Client: What sort of surface does the binder cover on this target, an AraC family transcriptional regulator from Balneola sp.?

Consultant: It is a patch of helices and loops, mixing charged, polar and greasy side chains. The sequence may be just one domain of the protein.

Client: The target reads: MHKIENAVDILGEHITRVTTVAEWAELMGYSSADYFSKKVKTHYGCSPKEIYIQQKIKKIKECLRTSPDDIYYCIARELGFANDTALYKFVNRHTGMCIGSLKRESEKGV

The starting binder, a nanobody, reads: QVQLVESGGGLVQVGGSLRLSCVVSGSFPSDANMGWYRQAPGKRREMVADILGLGLPLYAGSVKGRFTISRDNAKKTSYLQMNNVKPEDTGVYYCRLKDGRDYWGQGTQVTVSS

Here is the predicted structure of the unmutated complex.
């Protein structure tokens, strides 16, 4: 069982394969997702869902920064989205940006 | 080469305020997670605050409501605003940058005196 203080780092290392809080809990060695969620909230002061969204967007930006234009469907599938439309909706919902704008933003930090 | 340089540490009275800064030189991905950790003598290094790449702040329970972490990506800088400091806040404060690899500063001493 991993220490709760490492939960965010471990999520980041496995973000392409983790799609639910329950899967994150299992990866950390917890048998109860509810108990894990309480531990995360107590330790970090933030819900597991908020942290997950943050880390997923971070991974999306990494993929966009390093990939040629026009392969968004492939990126979506690698990151566990059903299709590129699901990826676009996720990005828009959680950043307020379209995928092209997010790609341009990701390139500014290099 | 990525280098992290902390500043702003020093002596502060109980109930006072102090602001720590961490400037990153070299590569600075805007989506890197940044954080502040501290270590008191005889204790292991513990998380104080993280600010995730999109700006979500995370705090240890012992500092929530008193400390504020922020980042300025244009200046490649992370800040830790420490308010209402307590004796237990004494320690060496380390800046962390995480983007696949861990980068750590050399630390800055914060001493809270009564």
């Amino acid at each position: 069982m991993h220490k709760i203080e490492n939960a965010v780092d471990i999520l980041g290392e496995h973000i392409t394969r983790v799609t639910t809080v329950a899967e994150w809990a299992e990866l950390m060695g917890y048998s109860s997702a509810d108990y894990f969620s309480k531990k995360v909230k107590t330790h970090y002061g933030c819900s597991p869902k908020e942290i997950y969204i943050q880390q997923k967007i971070k991974k999306i930006k990494e993929c966009l920064r390093t990939s040629p234009d026009d392969i968004y469907y492939c990126i979506a599938r690698e990151l566990g989205f059903a299709n590129d439309t699901a990826l676009y909706k996720f990005v828009n919902r959680h950043t307020g940006m379209c995928i092209g704008s997010l790609k341009r933003e990701s390139e500014k930090g290099v | 080469q990525v280098q992290l340089v902390e500043s702003g540490g020093g002596l502060v009275q109980v109930g006072g305020s102090l602001r720590l800064s961490c400037v990153v030189s070299g590569s600075f991905p805007s989506d890197a997670n940044m954080g502040w950790y501290r270590q008191a003598p005889g204790k292991r290094r513990e998380m104080v605050a993280d600010i995730l790449g999109l700006g979500l702040p995370l705090y240890a329970g012992s500092v929530k409501g008193r400390f504020t972490i922020s980042r300025d990506n244009a200046k490649k800088t992370s800040y830790l605003q420490m308010n209402n400091v307590k004796p237990e806040d004494t320690g060496v404060y380390y800046c962390r940058l995480k983007d696949g690899r861990d980068y750590w500063g050399q630390g800055t001493q914060v001493t809270v005196s009564s």

Consultant: Every structure and outcome here comes from computation, with no measurement behind it. Numbering runs sequentially along each chain, with no antibody scheme. Each variant is compared with the incumbent, the best design so far. That is initially the starting nanobody, which has no reliable predicted placement on the target.

Client: Is the variant with serine in place of the binder's Asp31 a stronger binder?

Consultant: No, it is predicted to be weaker. The edit removes a negative charge from CDR1, the first binding loop. Neither version docks convincingly, so no contacts explain the drop.

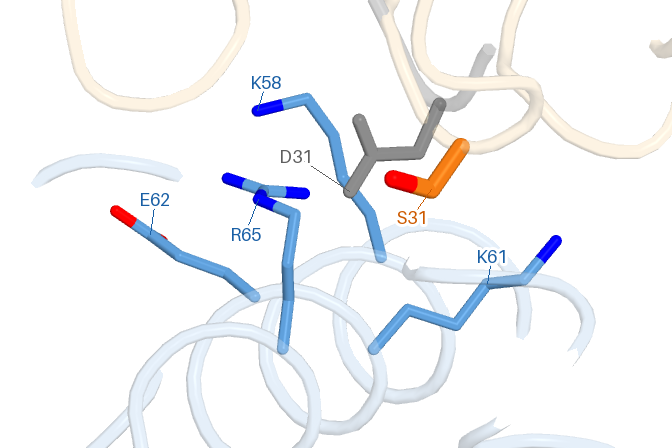
Serine in place of Asp31 near the target's Lys58, Lys61, Glu62 and Arg65, with the old side chain gray, the new one orange and target residues blue. Each close-up shows one of several predicted models, with close polar atoms joined by dashes; the discussion ignores those that don't recur across predictions.

Client: Suppose someone swaps in isoleucine for the binder's Leu52. Is that an upgrade?

Consultant: No, a predicted downgrade. This CDR2 side chain stays greasy but branches closer to the backbone. The placement remains uncertain, leaving the reason open.

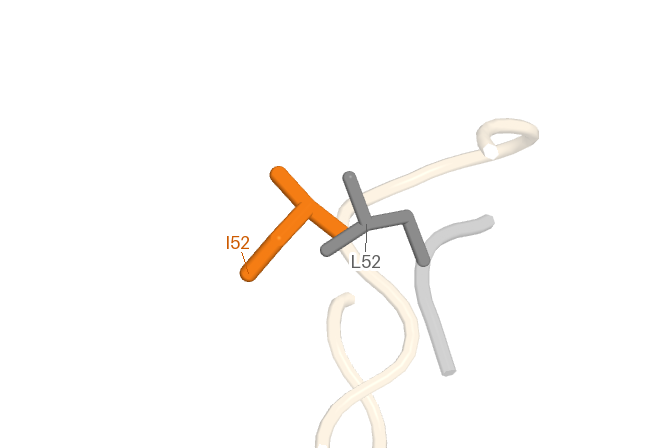
Isoleucine in place of Leu52, with the old binder laid onto the new pose and no target residue close enough to draw.

Client: Does alanine in place of the binder's Asp31 raise, lower or preserve binding?

Consultant: It lowers predicted binding. Like serine, alanine removes the charge without producing a trustworthy complex to interpret. The starting design remains the incumbent.

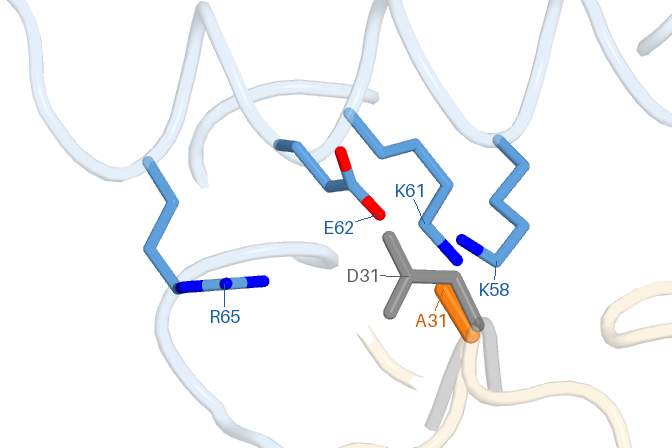
Alanine in place of Asp31, with the target's Lys58, Lys61, Glu62 and Arg65.

Client: Does asparagine in place of the binder's Lys98 make it less effective?

Consultant: No, far more effective in the prediction. The nanobody now takes a definite position, with Asn98 in CDR3 hydrogen bonding to the target's Lys58. The old lysine may have been repelled by that positive charge, whereas a short, neutral amide can accept a hydrogen bond from it. This variant becomes the incumbent.

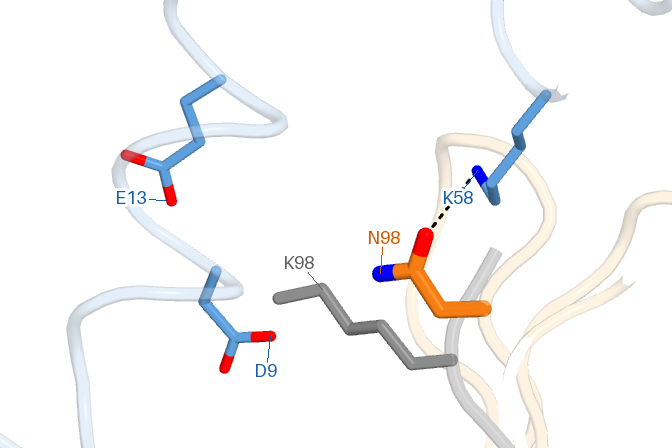
Asparagine in place of Lys98, with the target's Asp9, Glu13 and Lys58.

Client: Tighter or looser binding with isoleucine in place of the binder's Pro29?

Consultant: Looser, as modelled. Proline in CDR1 rests against the target's Arg65 and Val110, while isoleucine keeps only Arg65. The binder's Ser30 also loses its hydrogen bond to the target's Lys61, and new contacts from the binder's Phe28 and Tyr59 apparently don't compensate. Proline's rigid ring may hold the loop in a useful shape.

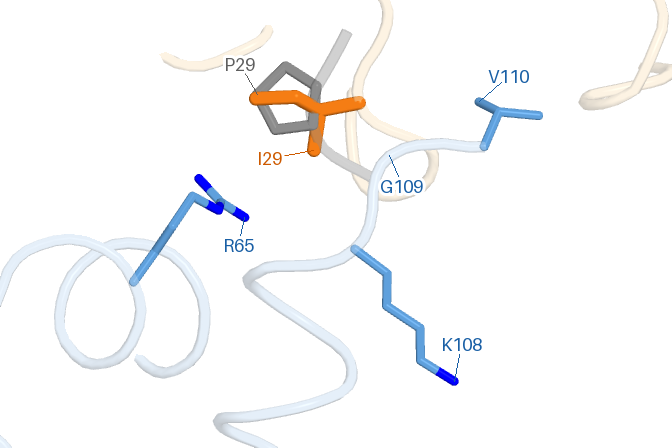
Isoleucine in place of Pro29, with the target's Arg65, Lys108, Gly109 and Val110.

Client: Should I worry about tyrosine in place of the binder's Ser27?

Consultant: Yes, binding is predicted to worsen. Serine in CDR1 only grazes the target's Gly109 and Val110. Tyrosine settles against Val110, but the binder's Pro29 loses its hold on both that residue and the target's Arg65. The bulky ring seems to gain its contact at a neighbor's expense.

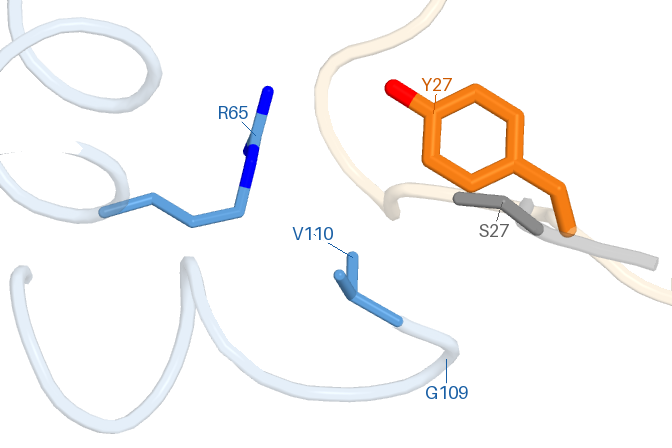
Tyrosine in place of Ser27, with the target's Arg65, Gly109 and Val110.

Client: Is the variant with methionine in place of the binder's Ala32 a stronger binder?

Consultant: No, it is predicted to be much weaker. Alanine in CDR1 just brushes the target's Lys58, and with methionine the complex loses its reliable placement. There may be too little room for a long side chain.

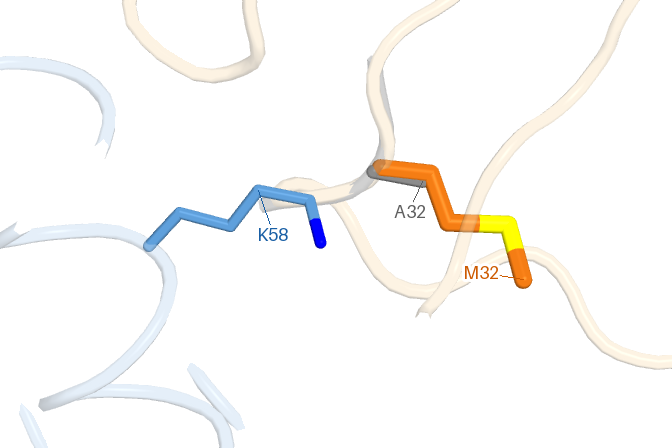
Methionine in place of Ala32, with the target's Lys58.

Client: Would valine in place of the binder's Leu54 be an upgrade?

Consultant: No, a large computed downgrade. Leucine in CDR2 lies against the target's Gln54 and Ile57, and its backbone hydrogen bonds to that glutamine. With valine, no dependable complex forms in the model. Valine is greasy too, so leucine's reach and shape probably matter.

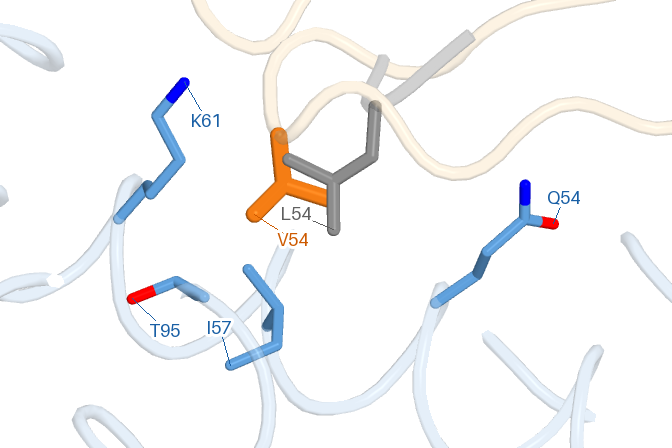
Valine in place of Leu54, with the target's Gln54, Ile57, Lys61 and Thr95.

Client: And does glutamate in place of the binder's Leu54 raise, lower or preserve binding?

Consultant: It lowers predicted binding sharply, again leaving the placement uncertain. Glutamate has length, but its charge is a poor partner for the target's Ile57. Taken with valine, this suggests the site needs both reach and a nonpolar tip.

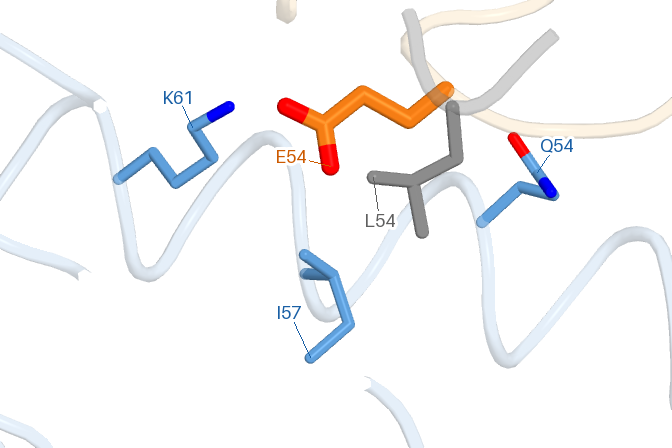
Glutamate in place of Leu54, laid onto the earlier design's pose, with the target's Gln54, Ile57 and Lys61.

Client: Does arginine in place of the binder's Tyr59 make it less effective?

Consultant: No, it is predicted to be far more effective. Tyrosine in CDR2 makes only glancing contact with the target's His43 and Tyr44. Arginine hydrogen bonds to the backbone of the target's Thr42, and its own backbone pairs with that of Tyr44. The binder's framework Gly61 also gains a backbone hydrogen bond with the target's His43. Arginine's long hydrogen bond donor plausibly draws the chains together. This is the new incumbent, with Asn98 retained.

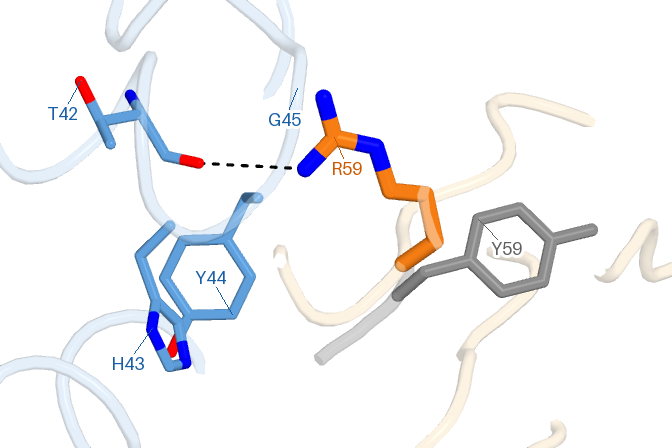
Arginine in place of Tyr59, with the target's Thr42, His43, Tyr44 and Gly45.

Client: Tighter or looser with leucine in place of the binder's Phe28?

Consultant: Looser, in the prediction. This CDR1 residue's backbone hydrogen bond moves from the target's Gly109 to Val110. The binder's Lys76 gains contact with that valine, while its Pro29 loses it. These exchanges don't clearly explain the decline.

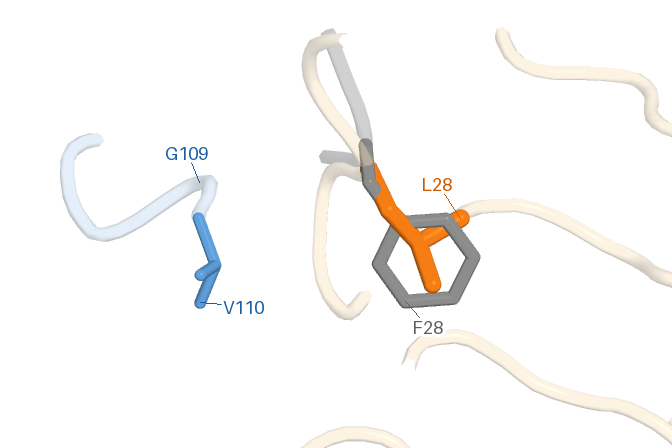
Leucine in place of Phe28, with the target's Gly109 and Val110.

Client: On this incumbent, should I worry about serine in place of the binder's Asp31?

Consultant: Yes, predicted binding worsens here too. Aspartate lies against the target's Lys58 and Lys61 and forms a salt bridge with its Arg65, though it also sits near the target's negative Glu62. Serine keeps the lysine contacts but gives up both charge interactions, and the loop shifts around the target's Val110. The lost bridge may contribute, but other contacts change with it.

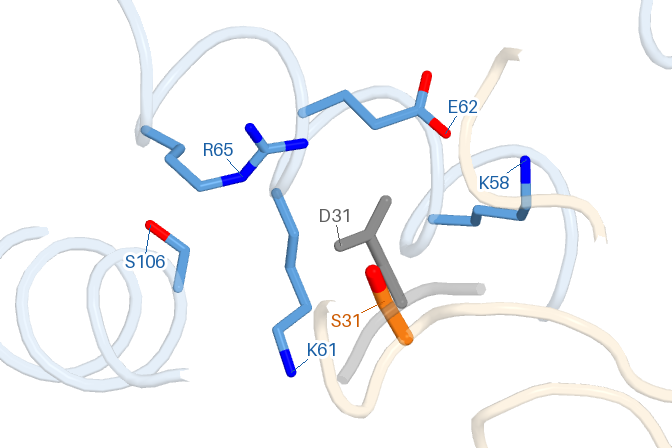
Serine in place of Asp31, with the target's Lys58, Lys61, Glu62, Arg65 and Ser106.

Client: Is the variant with methionine in place of the binder's Arg59 a stronger binder?

Consultant: No, weaker by prediction. Methionine merely skims the target's His43 and Tyr44, much as tyrosine does. The hydrogen bonds to the target's Thr42 and Tyr44 vanish, along with the one from the binder's Gly61. Length alone seems insufficient without arginine's polar tip.

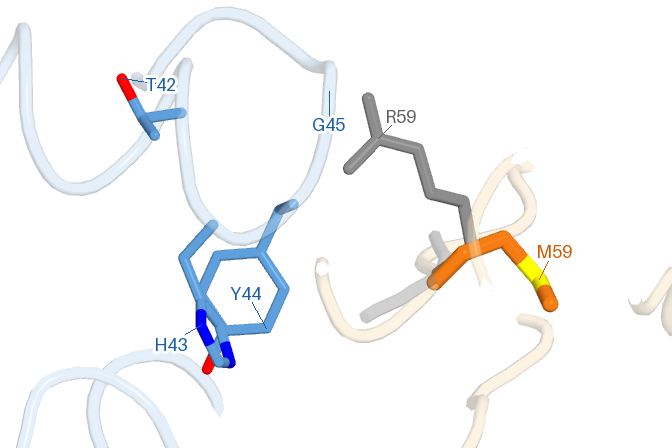
Methionine in place of Arg59, with the target's Thr42, His43, Tyr44 and Gly45.

Client: Suppose glycine goes in place of the binder's Asp31. Is that an upgrade?

Consultant: No, the prediction is more of a wash, and the incumbent stays. Glycine loses the salt bridge and hardly reaches the target's Lys58 and Lys61, but escapes the repulsion from its Glu62. The binder's Ser27 and Phe28 gain hydrogen bonds to the target's Val110. The bridge therefore looks dispensable, and perhaps glycine's flexibility lets the loop compensate in a way serine and alanine cannot.

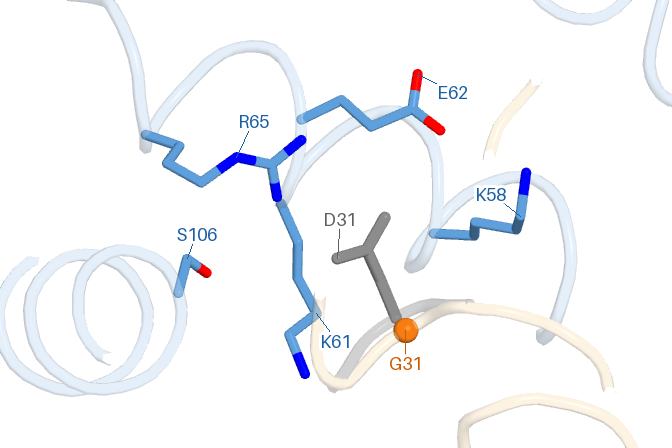
Glycine in place of Asp31, with the target's Lys58, Lys61, Glu62, Arg65 and Ser106.

Client: Does tryptophan in place of the binder's Asn98 raise, lower or preserve binding?

Consultant: It greatly lowers computed binding. The hydrogen bond to the target's Lys58 disappears, and the ring makes only faint contact with that lysine and the target's Asp9. The binder's Phe28, Pro29 and Ser30 lose contacts as well. Simply being uncharged appears insufficient here, where a compact hydrogen bond acceptor fits better.

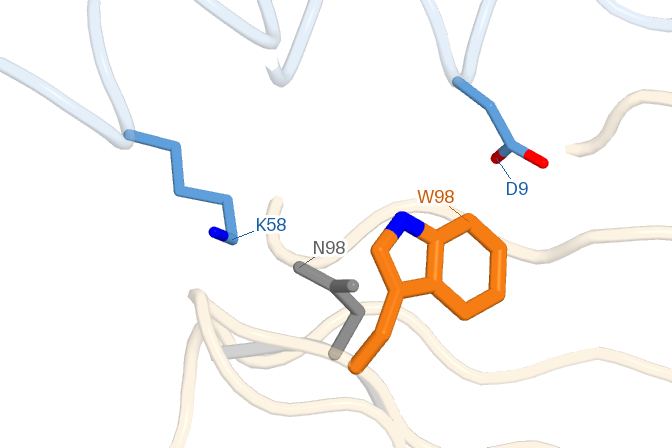
Tryptophan in place of Asn98, with the target's Asp9 and Lys58.

Client: Does alanine in place of the binder's Gly53 make it less effective?

Consultant: No, it is predicted to be more effective. Glycine in CDR2 scarcely meets the target's Gln54. Alanine hydrogen bonds to that residue through its backbone and nestles against the target's Lys58. CDR1 adjusts too, with Phe28 taking over from Pro29 against the target's Val110. The added methyl probably fills a small gap and steadies the loop. This edit is kept.

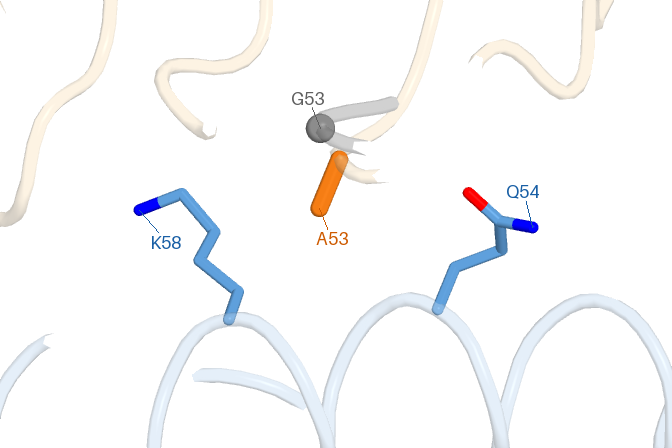
Alanine in place of Gly53, with the target's Gln54 and Lys58.

Client: Which design comes out best overall?

Consultant: The one combining Ala53, Arg59 and Asn98. It is predicted to bind far better than the start, with a confidently modelled interface.

Its sequence is: QVQLVESGGGLVQVGGSLRLSCVVSGSFPSDANMGWYRQAPGKRREMVADILALGLPLRAGSVKGRFTISRDNAKKTSYLQMNNVKPEDTGVYYCRLNDGRDYWGQGTQVTVSS

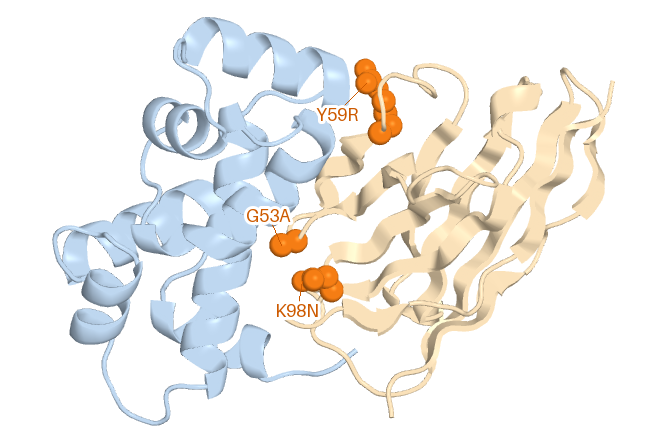
The whole final complex, with the target pale blue, the binder pale orange and side chains that differ from the start as orange spheres.

Client: So what does this target want from a binder?

Consultant: The predictions favor a compact, neutral hydrogen bond partner for the target's Lys58, supplied by the binder's Asn98, and a long donor reaching the backbone of the target's Thr42, supplied by Arg59. Between those sites, they favor the binder's small Ala53 and nonpolar Leu54 against the helix bearing the target's Gln54, Ile57 and Lys58.

The binder's Leu56 and Leu58 add greasy contact around the target's Cys46 and Ile51, and its Arg96 forms a salt bridge with the target's Asp9, though no variant tests these. In CDR1, the predictions favor keeping Phe28 and Pro29 by the target's Val110 and Arg65, with aspartate or glycine at position 31.

On the binder, they argue against bulk at 27 and 32, serine or alanine at 31, isoleucine at 52, a shorter or charged side chain at 54, tyrosine or methionine at 59, and lysine or tryptophan at 98.